Side chain substitutions in a minibinder against a putative nucleotide hydrolase

The starting design was a 93-residue minibinder that laid two helices against its target, a putative 2'-deoxynucleoside 5'-phosphate N-hydrolase 1 from the Bacteroidota/Chlorobiota group. All structures and binding changes described here were computed, not measured.

Target sequence: MKIYFSGSIRGGQQDTDLYADLIRELKQYGTVLTEHIGCKTIDHTLTDQEIHDRDIAWVKESDIVIAEVTVPSLGVGYEIGRAIDMKKRIICLYRSLNGKTSSAMILGCKDLQCFQYSNLKEAIAIFKTNLKAK

Starting binder sequence: GIKNMNKKELRELKQAKKDQIKFEKEVVENAPILIGYLTRQLIMGPLSKYRRKVVKQQLKDAIKNWGKSKKDYPINAKILRKEIKEVDKLLAQ

Predicted complex (target, then binder):
Amino acid sequence: MKIYFSGSIRGGQQDTDLYADLIRELKQYGTVLTEHIGCKTIDHTLTDQEIHDRDIAWVKESDIVIAEVTVPSLGVGYEIGRAIDMKKRIICLYRSLNGKTSSAMILGCKDLQCFQYSNLKEAIAIFKTNLKAK
Amino acid sequence: GIKNMNKKELRELKQAKKDQIKFEKEVVENAPILIGYLTRQLIMGPLSKYRRKVVKQQLKDAIKNWGKSKKDYPINAKILRKEIKEVDKLLAQ
Repeated sequence: MKIYFSGSIRGGQQDTDLYADLIRELKQYGTVLTEHIGCKTIDHTLTDQEIHDRDIAWVKESDIVIAEVTVPSLGVGYEIGRAIDMKKRIICLYRSLNGKTSSAMILGCKDLQCFQYSNLKEAIAIFKTNLKAK
Repeated sequence: GIKNMNKKELRELKQAKKDQIKFEKEVVENAPILIGYLTRQLIMGPLSKYRRKVVKQQLKDAIKNWGKSKKDYPINAKILRKEIKEVDKLLAQ
């Protein structure tokens, strides 16, 4: 199974570590095409067009998209929209921050599954219950 | 078939079967965790009418999946353990 993990690169250090943990758990279910998310890697060798085209090709190649949507991100929202049009299975995860929920565009969308979670243990339970073995 | 595998392939097959047993056990163990926090969201969290409906369906699905995994795990584990014994016989040759 090929997994596209989508998460905001603007979420700060705590979200970077969380994304690394989520990606590590997802590797039990398949190949994570975007495992670089959660690393502090500066990639000055790719143009914006090359980044866009690579990431959309990875969404197209994937069997499932796992998106962390707690921190609003145009990139994450765009990737989800493209994945919906490609008929991909999509699981969104969000944490409640300062009493705020995720966007109505995500929470109200019938073309994806969206789970609220609070910590890594709960995300692991979502994966074990909803994903098939590698 | 399995009788045509070299020892490296047999060891990898054995490990894959062991990993599958572990994974299926973890599905059984993790489903109550999911059920627990979905239940807390319904009881404690302010949820919109739509989100409450979604979380209720997620809970219903999690309960169904837990029942299925509890039934399937001992059966599948028994089959996989028997297959591991067959691999061990070939590794001993």

The binder's first helix ran along the target helix bearing Lys121 through Thr129, with salt bridges from binder Glu26 to target Lys128 and from binder Arg40 to target Glu122. Both binder helices also hydrogen bonded to the backbone of the target strand spanning Cys114 to Gln116. Each mutant was made from, and compared with, the best binder so far, called the baseline.

The first mutant combined isoleucine 33 to threonine with leucine 34 to glycine. Ile33 had rested on target Lys121 and Ala125, and Leu34 on target Thr129. Computationally, it bound far less favorably than the baseline. It could not be placed reliably, perhaps because too much nonpolar surface was gone.

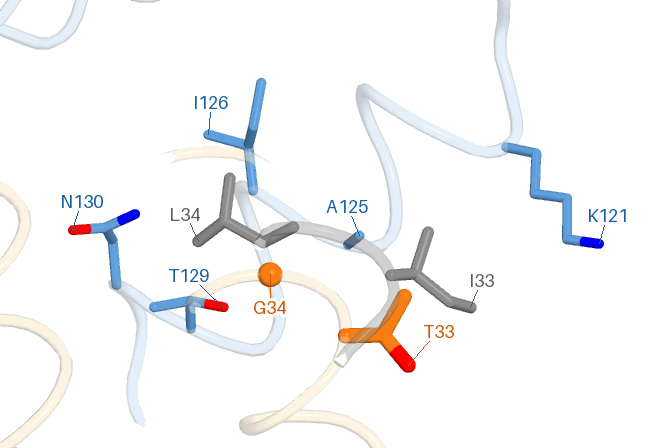
Isoleucine 33 to threonine and leucine 34 to glycine near target Lys121, Ala125 and Thr129, with old side chains gray, new ones orange and target residues blue. Each close-up shows one of several predicted models, with close polar atoms joined by dashes; the description keeps to bonds found in a majority of the models.

Leucine 34 to tyrosine changed that same neighbor of target Thr129 alone. The interface was predicted to become much weaker. No dependable arrangement emerged, suggesting that the long phenolic side chain did not fit.

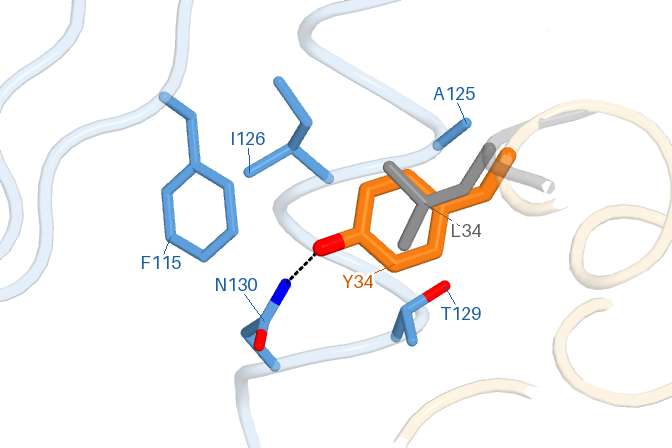
Leucine 34 to tyrosine near target Phe115, Ile126 and Thr129.

Asparagine 30 to tyrosine came with glycine 45 to glutamine. Asn30 had lain against target Ala125 and Lys128, while Gly45, in a loop, had no lasting partner. Predicted binding was enhanced, and both substitutions entered the baseline. Tyr30 kept the old contacts and added target Ile124, and Gln45 grazed target Gln116. The ring plausibly covered more nonpolar surface on the target helix, although neither substitution was tested alone.

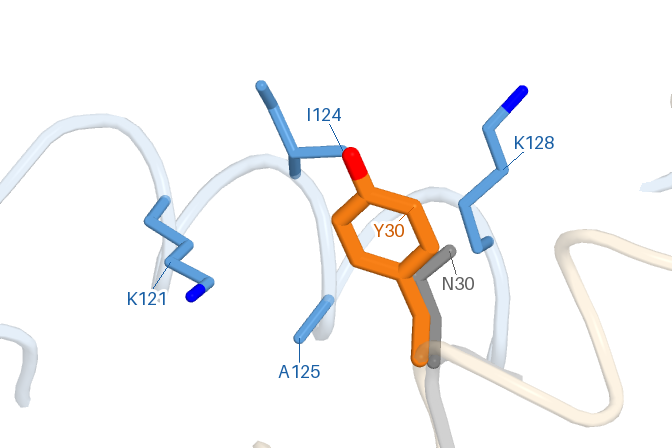
Asparagine 30 to tyrosine near target Ile124, Ala125 and Lys128.

Valine 27 to alanine and alanine 31 to threonine altered residues that only brushed target Lys128 and Thr129, respectively. In silico, affinity declined steeply relative to the baseline. The binder's position became uncertain, and such faint original contacts did not explain why.

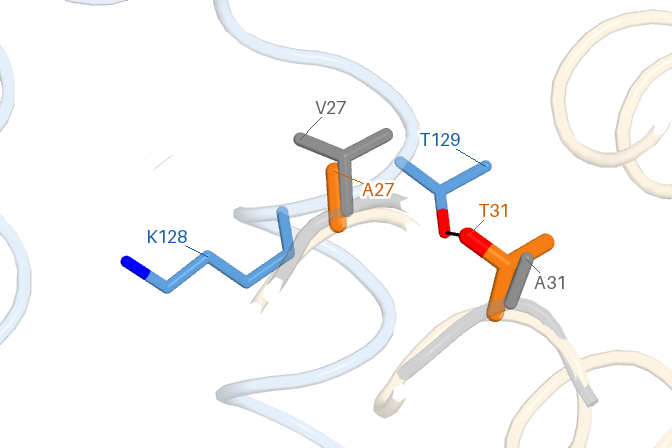
Valine 27 to alanine and alanine 31 to threonine near target Lys128 and Thr129.

Phenylalanine 23 to arginine was paired with alanine 62 to isoleucine. Phe23 had nestled among target Tyr29, Lys128 and Ala133, while Ala62 just reached target Thr129. Computed affinity worsened greatly, and the complex had no trustworthy geometry. A positive charge near target Lys128 or extra bulk at binder position 62 could have been responsible.

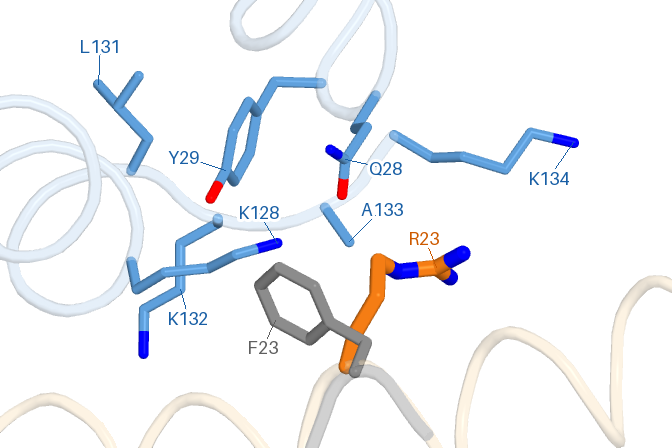
Phenylalanine 23 to arginine near target Tyr29, Lys128 and Ala133.

Lysine 71 to arginine affected a second-helix residue with no consistent target contact. The mutant was predicted to bind on par with the baseline and was not kept. Arg71 also stayed clear of the target, so the interface presumably saw little change.

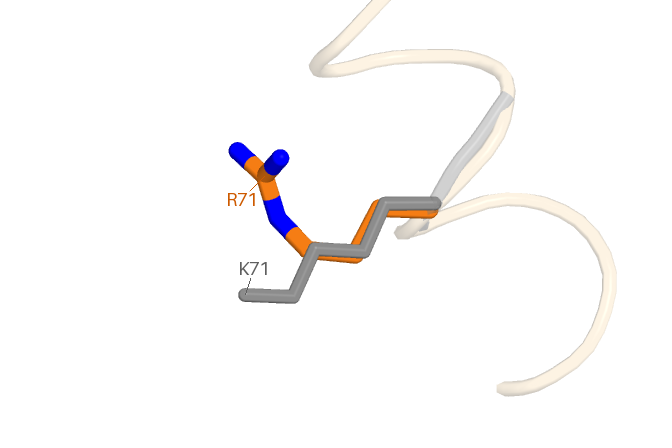
Lysine 71 to arginine, with no target residue near enough to draw.

Aspartate 88 to glutamate lay farther along that helix, at another position without a stable partner. Computationally, it bound comparably to the baseline, which was retained. Glu88 preserved the charge and likewise found nothing to hold.

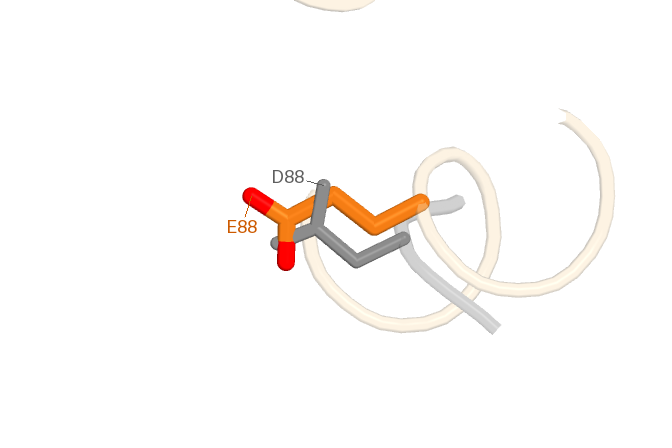
Aspartate 88 to glutamate, with no target residue near enough to draw.

Phenylalanine 23 to methionine and isoleucine 33 to histidine together changed the ring beside target Tyr29, Lys128 and Ala133 and the side chain over target Lys121 and Ala125. The modelled interface became much weaker, with no clear docking position. Either substitution might have spoiled a close nonpolar fit.

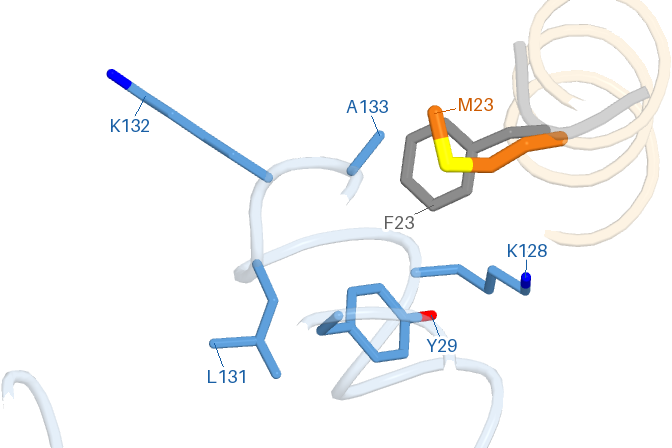
Phenylalanine 23 to methionine, overlaid on the earlier design's pose, near target Tyr29, Lys128 and Ala133.

Alanine 31 to arginine replaced a methyl group that lightly met target Thr129. Predicted binding was sharply reduced. The binder could not be positioned with confidence, possibly because a long, charged side chain had no room between the helices.

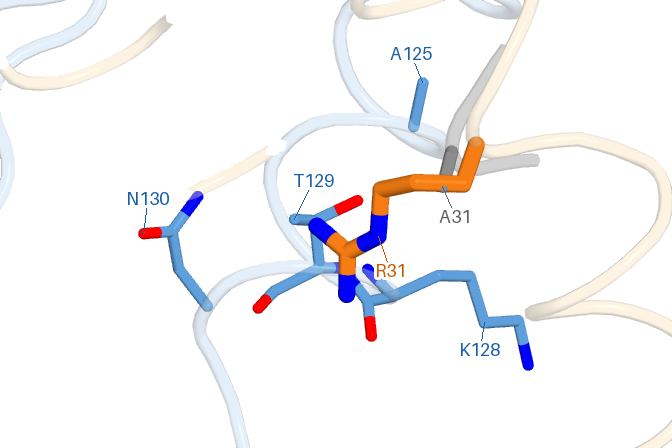
Alanine 31 to arginine, overlaid on the earlier design's pose, near target Lys128 and Thr129.

Glutamine 41 to asparagine shortened a side chain that hydrogen bonded to the backbone of target Gln116. In silico, affinity fell far below that of the baseline. Asn41 only skimmed that residue and made no such bond, probably because its amide, one methylene shorter in reach, stopped short of the strand.

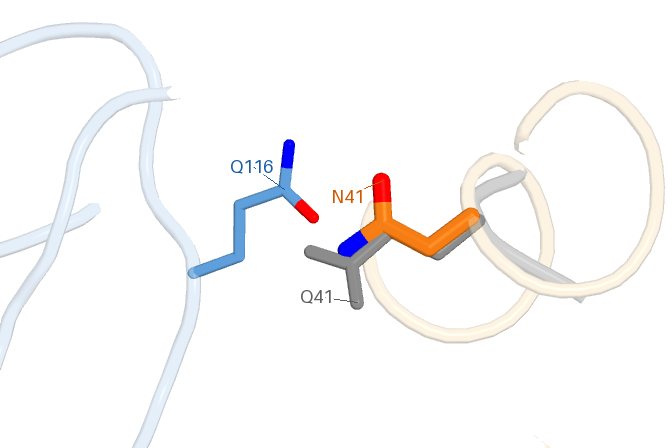
Glutamine 41 to asparagine near target Gln116.

Next came tyrosine 37 to tryptophan. In the baseline, Tyr37 hydrogen bonded to the backbone of target Gln116 and leaned on target Tyr117, Glu122 and Ile126. Computed affinity improved, and this mutant became the baseline. Trp37 kept the backbone bond and spread across target Gln116, Tyr117, Ser118 and Glu122, leaving Ile126. Nearby, binder Leu34 gained contact with target Ala125, and binder Gln41 traded its backbone bond for packing against target Gln116. The indole likely suited this site by offering a broader face while still donating a hydrogen bond.

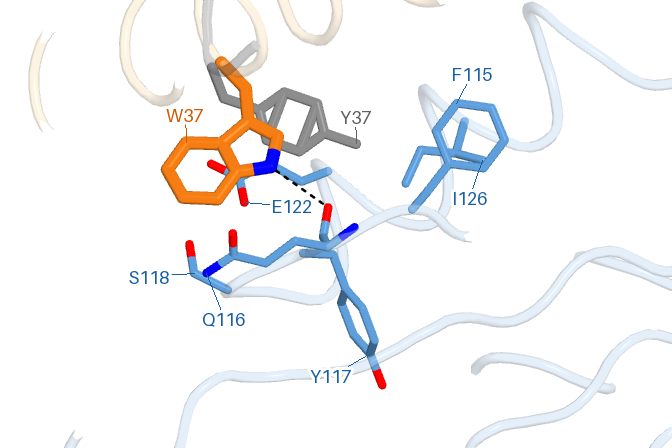
Tyrosine 37 to tryptophan near target Gln116, Tyr117, Ser118 and Glu122.

Leucine 34 to histidine replaced a residue now seated against target Ala125, Ile126 and Thr129. The mutant was predicted to bind more loosely than the baseline. His34 kept those contacts, reached target Phe115 and hydrogen bonded to target Asn130, while binder Trp37 lost target Ser118. Burying a polar ring may have cost more than the new contacts repaid.

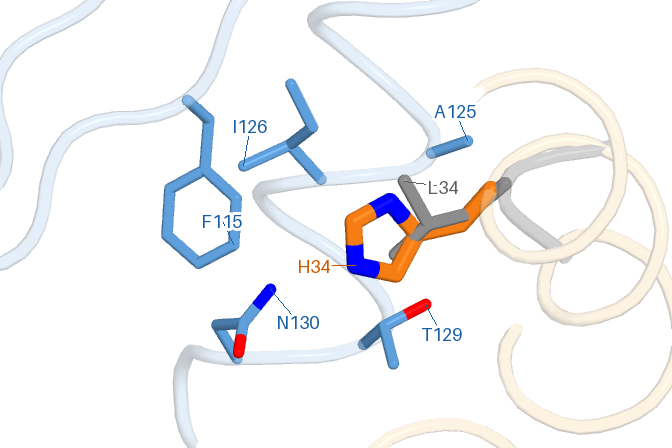
Leucine 34 to histidine near target Phe115, Ile126 and Asn130.

Alanine 31 to leucine returned to the glancing contact with target Thr129. Computationally, this mutant bound far less favorably than the baseline, even though Leu31 now pressed against that threonine. Together with the threonine and arginine mutants at position 31, this suggested that a small side chain let the helices approach closely.

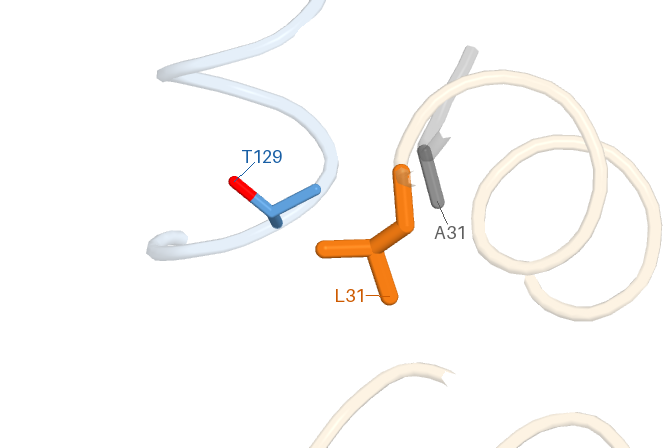
Alanine 31 to leucine near target Thr129.

Glutamine 58 to phenylalanine changed a second-helix residue that hydrogen bonded to the backbone of target Cys114 and lay against target Phe115. The interface was expected to become much weaker. No reliable complex emerged, plausibly because a phenyl ring cannot replace an amide's bond to the strand.

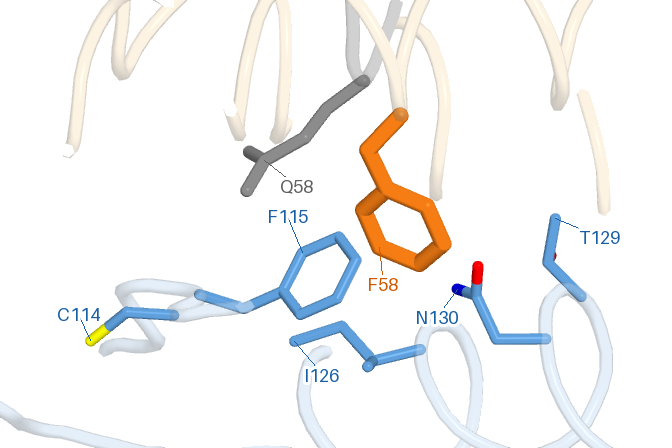
Glutamine 58 to phenylalanine, overlaid on the earlier design's pose, near target Cys114 and Phe115.

Phenylalanine 23 to leucine exchanged the ring that by now touched target Tyr29 and Ala133. Predicted binding was reduced. Leu23 kept both partners and added target Gln28, so the contacts alone did not explain the loss. A flat aromatic face may simply have matched this patch better.

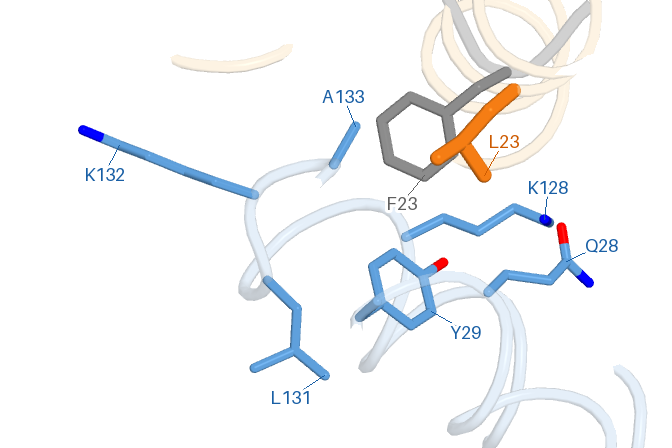
Phenylalanine 23 to leucine near target Gln28, Tyr29 and Ala133.

Isoleucine 33 to glutamine put an amide where the binder met target Lys121 and Ala125. In silico, affinity declined greatly, and the binding mode was unresolved. The alanine's methyl group and the lysine's hydrocarbon stem probably favored a nonpolar partner.

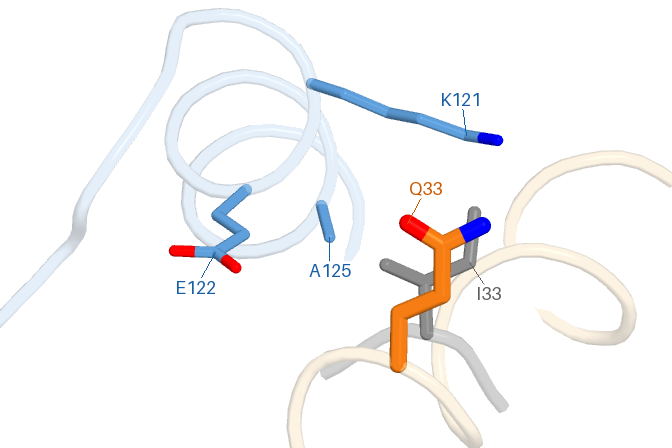
Isoleucine 33 to glutamine near target Lys121, Glu122 and Ala125.

Isoleucine 33 to asparagine offered the same target residues a shorter amide. Computed affinity worsened severely, again without a credible placement. Similar losses at both lengths pointed to polarity, or the missing isoleucine shape, more than to reach.

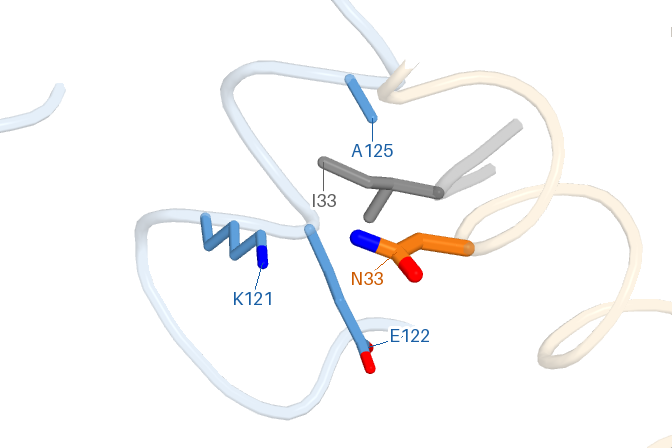
Isoleucine 33 to asparagine near target Lys121, Glu122 and Ala125.

The best design overall carried asparagine 30 to tyrosine, tyrosine 37 to tryptophan and glycine 45 to glutamine. It was predicted to bind far better than the starting design, through a confidently modelled interface in which binder Gln45 now hydrogen bonded to target Gln116.

Final binder sequence: GIKNMNKKELRELKQAKKDQIKFEKEVVEYAPILIGWLTRQLIMQPLSKYRRKVVKQQLKDAIKNWGKSKKDYPINAKILRKEIKEVDKLLAQ

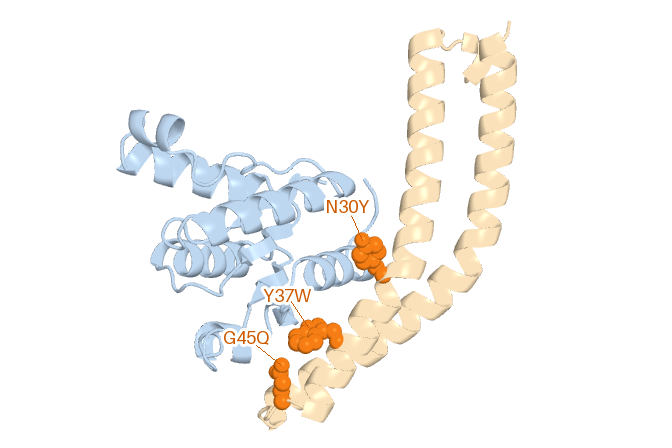
The final complex, with the target pale blue, the binder pale orange and the substituted Tyr30, Trp37 and Gln45 side chains as orange spheres.

Against this target, the predictions favored a largely nonpolar stripe along the binder's first helix: phenylalanine at 23 beside target Tyr29, aliphatic Ile33 and Leu34 around target Ala125, a small residue at 31, and tryptophan at 37 spanning target Gln116 to Ser118 and Glu122. Tyrosine at 30 was favored in company with glutamine at 45. At the target strand, they favored glutamines at binder positions 41 and 58, apparently for reach and hydrogen bonding. The salt bridges of binder Glu26 and Arg40 and the contacts of binder Tyr50, Arg51 and Asn65 persisted but were never tested.

The predictions disfavored polar residues at binder position 33, polar rings at 34, added bulk at 31, a shorter amide at 41, and loss of the ring at 23 or the amide at 58. Conservative substitutions away from the interface made no clear difference, and extra contacts alone did not guarantee better predicted binding.